# A nanobody against the Micromonospora head-to-tail stopper

Target, the head-to-tail stopper from Micromonospora: MRYPDTVTVLRQTTADEYGNPGSGPHAPAGTWPGFLTGETVFAPPDADVQRGDRLVIGADTYDVEGDPARLRSPSRTVLTRVAVRLRRR

Starting nanobody (both chains numbered sequentially): QVQLQESGGGLVQAGDSLRLSCAASGRTSSIDFMGWFRQAPGKEREFVAASNTLSFYADSVKGRFTISRNNAKNTVYLQMNSLKPEDTAVYYCVADRGYRSGKPMGEGGDNYWGQGTQVTVSS

The structures and binding effects described here, however plausible, are computed rather than measured.

## CDR3 and target residues R11 to W32

The first variant is Y99T+G102K+P104L. In CDR3, Y99 leans on target G30, G102 makes a backbone hydrogen bond to target R11, and P104 rests against target R11, T13 and A27. In silico, affinity falls far below the starting baseline. No reliable complex emerges, perhaps because replacing both a glycine and a proline reshapes the loop.

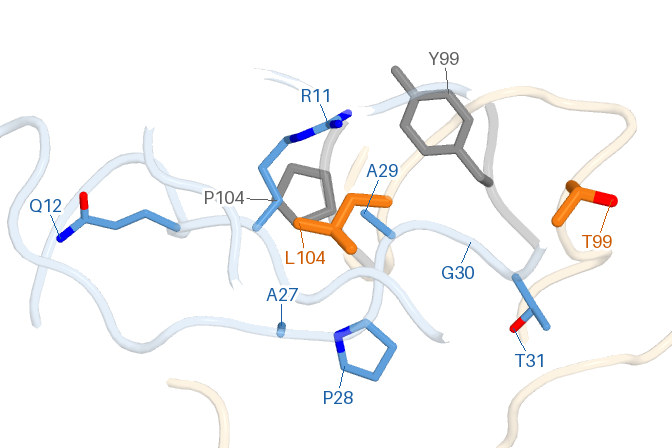
P104L and Y99T laid onto the baseline pose near target R11 and A27 to T31, with old side chains gray, new ones orange and target residues blue. Here and below, any dashes link polar atoms that lie close in one sampled model; the text follows the consensus of the predictions, so the two can differ.

In G98L+R100M+E107Q, only E107 starts with steady contacts, touching target T13 and hydrogen bonding to T14. With these mutations, predicted binding improves, and this becomes the baseline. L98 covers target P28 and G30, M100 meets target W32, and both form backbone hydrogen bonds with target T31, while Q107 lets go. The added nonpolar contact probably helps.

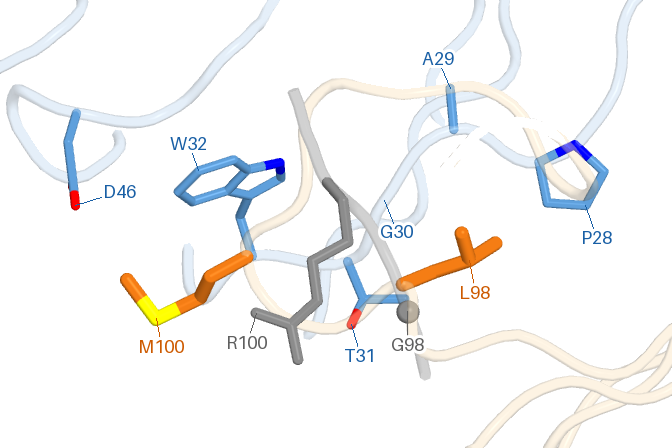
R100M and G98L near target P28 to W32 and D46, with the old binder laid onto the new pose.

## CDR2 and the neighboring loops

L54N+F56M+L98Y alters that new leucine and two CDR2 residues: L54 grazes target V56 and G58, while F56 lies across target T8, L10, P28 and V56. Should these be adopted, the target is expected to be held far more weakly. The variant finds no convincing placement; methionine may cover that largely nonpolar patch less well than a flat ring.

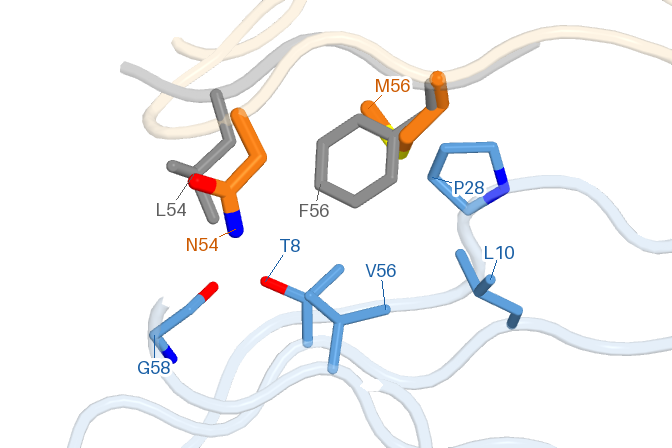
F56M and L54N laid onto the baseline pose near target T8, L10, P28, V56 and G58.

M100R+S101G+N111V changes M100, against target T31 and W32; S101, which skims target A29, G30 and W32; and N111, which has no steady partner. Predicted affinity decreases sharply. The docking is too uncertain to explain why, though an extra glycine could loosen CDR3.

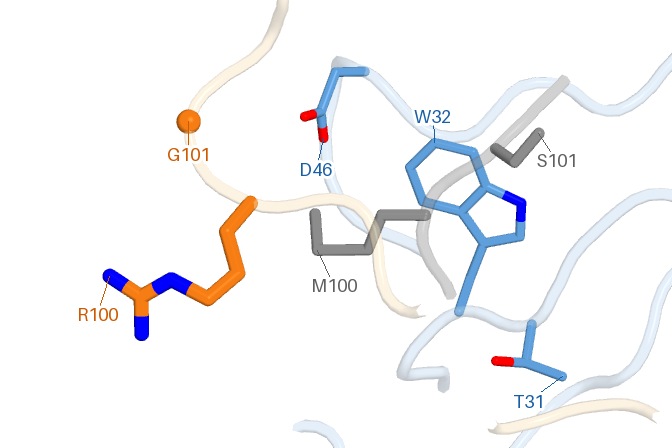
M100R and S101G laid onto the baseline pose near target T31, W32 and D46.

F33I+A58Y+M100Q replaces F33, which touches target P28 and T31, A58, which touches target P25, and M100 again. In silico, affinity declines relative to the baseline. I33 keeps only target P28 and Y58 still meets target P25, but Q100 disengages and framework K43 loses its salt bridge to target E17. These losses seem to outweigh new framework contacts with target D16 and P25.

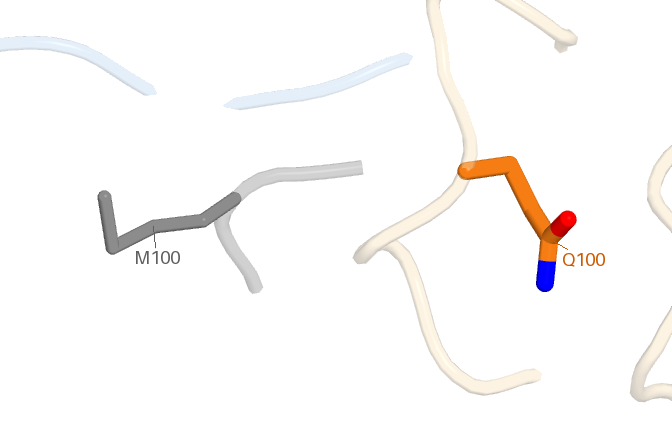
M100Q, with the old binder laid onto the new pose and no target residue close enough to draw.

F56M+A58Y+G102H involves the ring on the target L10 patch, the alanine at target P25 and the glycine bonded to target R11. When these are introduced, modelled binding drops steeply, with no dependable docking. F56M is shared with an earlier collapse, which makes it a suspect.

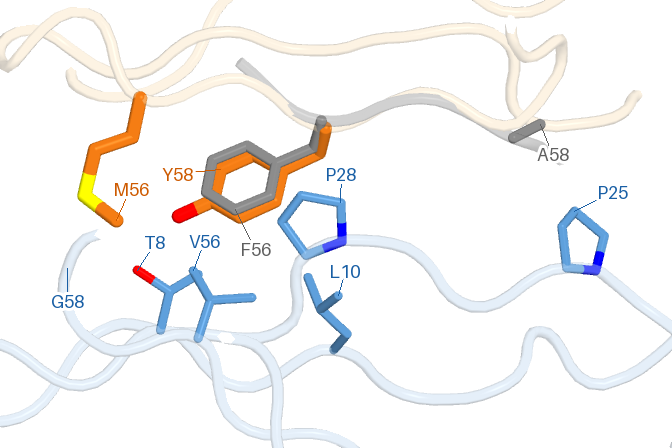
F56M and A58Y laid onto the baseline pose near target T8, L10, P25, P28 and V56.

## Target P25, W32 and D46

A58M+M100R+D110N revisits the contacts with target P25 and W32 and neutralizes D110, which has no steady partner. With this set, the target is predicted to be held more tightly, and it becomes the baseline. M58 stays against target P25, N110 remains free, and R100 lies on target W32 while forming a salt bridge with target D46. Arginine suits an aromatic ring beside an acid. Yet it made no steady contact in the starting design and featured in M100R+S101G+N111V, so any benefit probably depends on the surrounding loop.

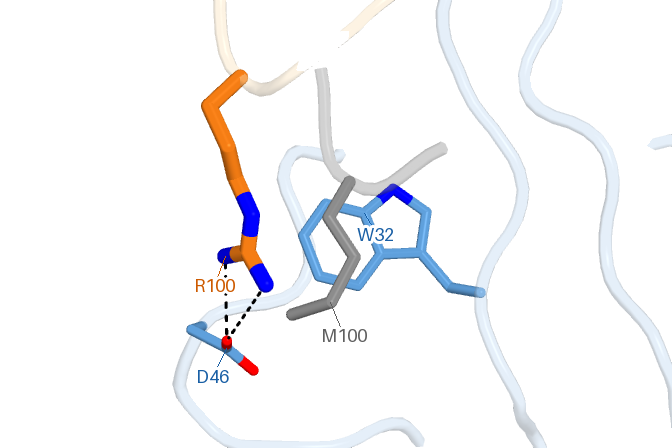
M100R beside target W32 and D46, with the old binder laid onto the new pose.

## The patch around target L10 and P28

F33Y+F56T+M58R puts more polar groups where both phenylalanines meet target P28 and M58 meets target P25. Computed affinity decreases greatly against the new baseline. No trustworthy complex forms, plausibly because these prolines favor nonpolar cover and threonine is too small to replace a ring.

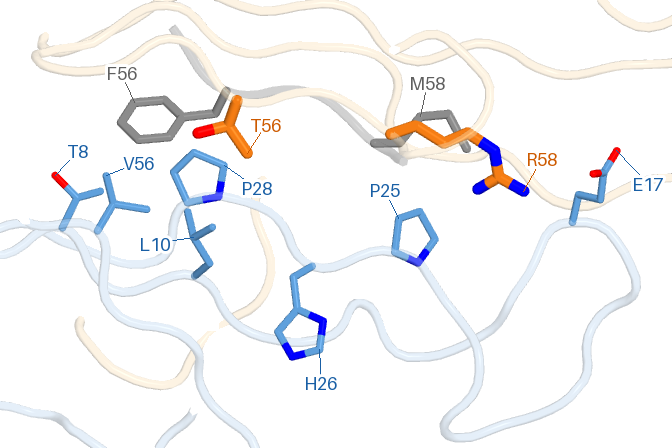
F56T and M58R laid onto the baseline pose near target T8, L10, P25, P28 and V56.

F33I+L54V+F56L keeps everything hydrophobic, swapping the two rings at target P28 and trimming the peripheral L54. In silico, affinity declines heavily. I33 retains target P28 and V54 brushes target T8, but L56 misses target L10. Binder A50, M58 and R100 also lose their packing against target P28, P25 and W32, respectively. Shape seems to matter as well as hydrophobicity.

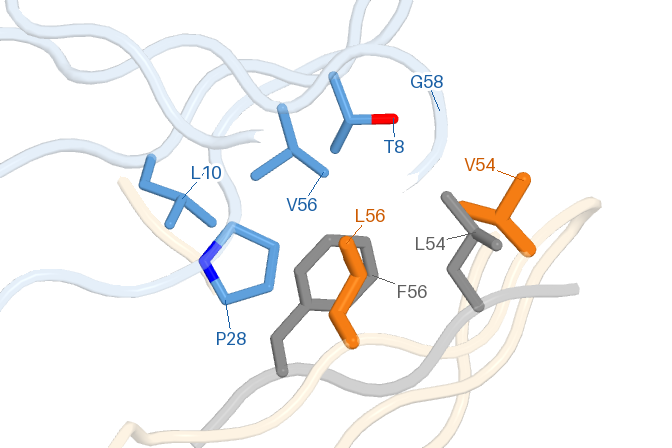
F56L and L54V near target T8, L10, P28, V56 and G58.

F56L+K103G+Q107H changes the same F56 ring; K103, which just reaches target R11 and A29; and Q107, which in this baseline touches target T13 and hydrogen bonds to T14. When these go in, predicted binding weakens drastically. The model cannot place the binder reliably, and the lost ring and altered CDR3 could both contribute.

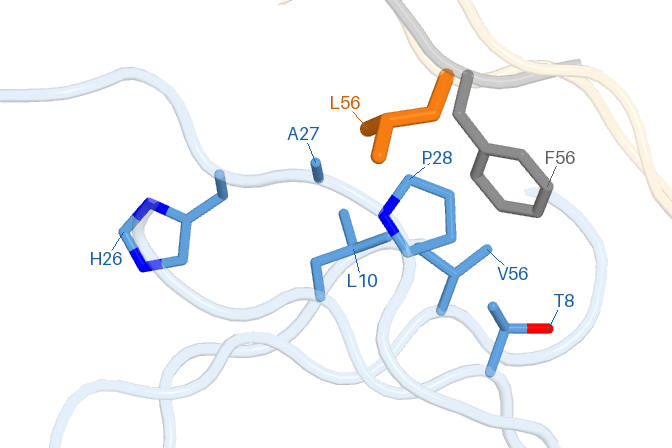
F56L laid onto the baseline pose near target T8, L10, H26 to P28 and V56.

F56S+M58W+Q107H shrinks the side chain over target L10, enlarges the one at target P25 and replaces the partner of target T14. With these, the expected hold is far weaker, again without a settled complex. Tryptophan two positions away apparently cannot make up for the missing phenylalanine.

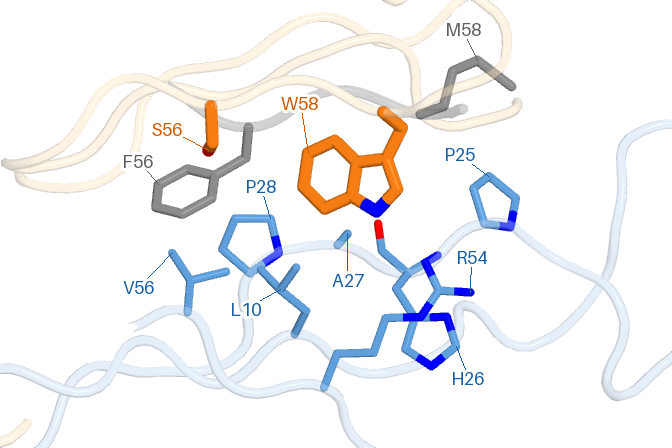
F56S and M58W laid onto the baseline pose near target L10, P25 to P28, R54 and V56.

L54V+F56V+L98A shortens the CDR2 pair beside target V56, along with L98, which now sits on target P28 and A29. Predicted affinity decreases markedly. The binder shifts, none of the new residues keeps a steady contact, and R100 leaves target W32 and D46. Stripping two contacts from target P28 probably unseats it.

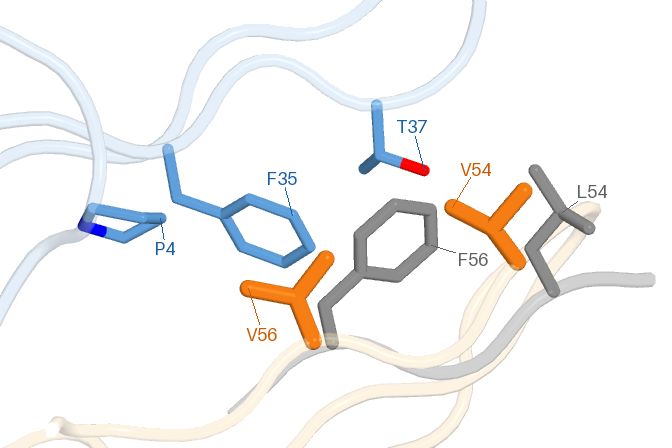
F56V and L54V near target P4, F35 and T37, with the old binder laid onto the new pose.

## Loop shape at target R11 and P28

P104N+M105P+Q107E alters the proline against target R11, T13 and A27, the methionine whose backbone hydrogen bonds to target P28, and the glutamine at target T14. In silico, affinity lands far below the baseline, and the docking is unresolved. Proline has no backbone NH to donate, so M105P probably breaks that bond.

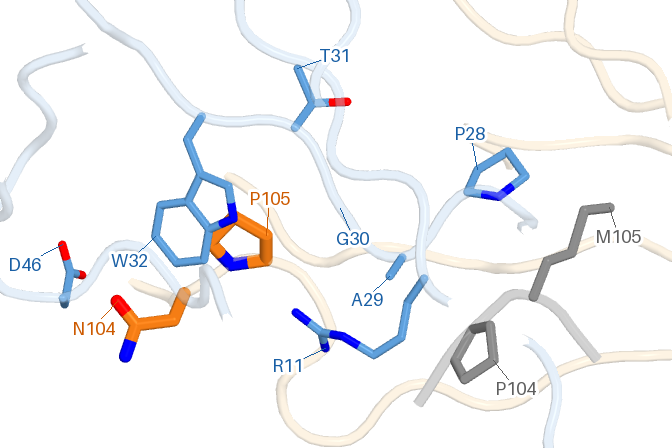
P104N and M105P laid onto the baseline pose near target R11, P28 to W32 and D46.

F33L+F56Y+G102H changes both rings at target P28 and the glycine bonded to target R11. When these are introduced, modelled binding declines, though less than with the other F56 replacements. L33 keeps target P28, and Y56 keeps target T8, L10 and P28 but loses target V56. H102 retains the backbone bond and adds a hydrogen bond to target D48, while binder A50 leaves target P28. Keeping an aromatic ring may limit the damage.

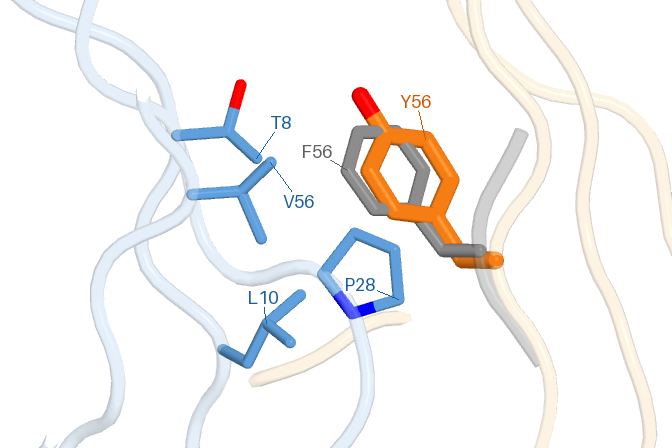
F56Y near target T8, L10, P28 and V56.

L54W+K103Y+P104M enlarges two lightly engaged residues, near target G58 and A29, and replaces the proline at target R11. Should these be adopted, the predicted hold is much weaker. The binder moves: W54 meets target G58, Y103 grazes target A29, and M104 trades target A27 for A29. The R100 salt bridge and G102 hydrogen bond disappear, suggesting that CDR3 no longer fits.

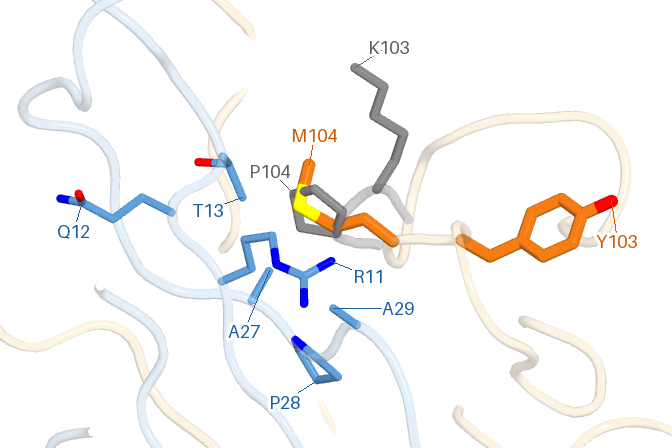
P104M and K103Y near target R11 to T13 and A27 to A29.

L54V+F56I+P104G changes the CDR2 pair at target V56 and the same proline. Computed affinity decreases severely, leaving no credible arrangement. A missing ring and a more flexible loop are both plausible causes.

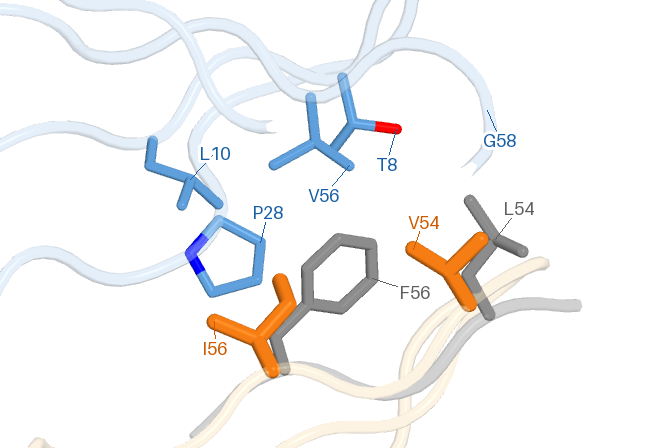
F56I and L54V laid onto the baseline pose near target T8, L10, P28, V56 and G58.

## The whole interface

The best design carries A58M+G98L+E107Q+D110N, with R100 restored. Its predicted binding is far better than the starting design's, and its interface is modelled with moderate confidence.

Final sequence: QVQLQESGGGLVQAGDSLRLSCAASGRTSSIDFMGWFRQAPGKEREFVAASNTLSFYMDSVKGRFTISRNNAKNTVYLQMNSLKPEDTAVYYCVADRLYRSGKPMGQGGNNYWGQGTQVTVSS

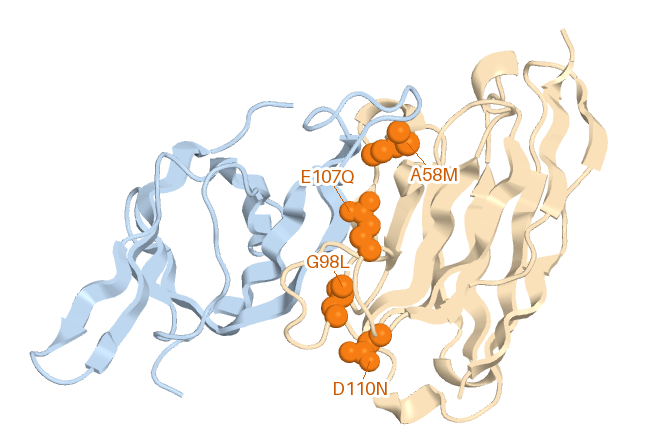
The final complex, with the target pale blue, the binder pale orange and side chains that differ from the start as orange spheres.

No mutation is tested alone, so individual preferences are inferences. The predictions favor nonpolar cover around target P28, supplied by binder F33, F47, A50, F56 and L98, with M58 at target P25. Phenylalanine at binder position 56 looks especially important, spanning target T8, L10, P28 and V56.

In CDR3, they favor arginine at 100 against target W32 and D46, proline at 104, and intact backbone bonds from G102 to target R11 and M105 to target P28. A polar side chain at 107 can hydrogen bond to target T14, and framework K43 pairs with target E17.

They disfavor nonaromatic residues at 56, replacing P104, proline at 105 and new glycines in CDR3, all of which appear only in variants predicted to bind far more weakly.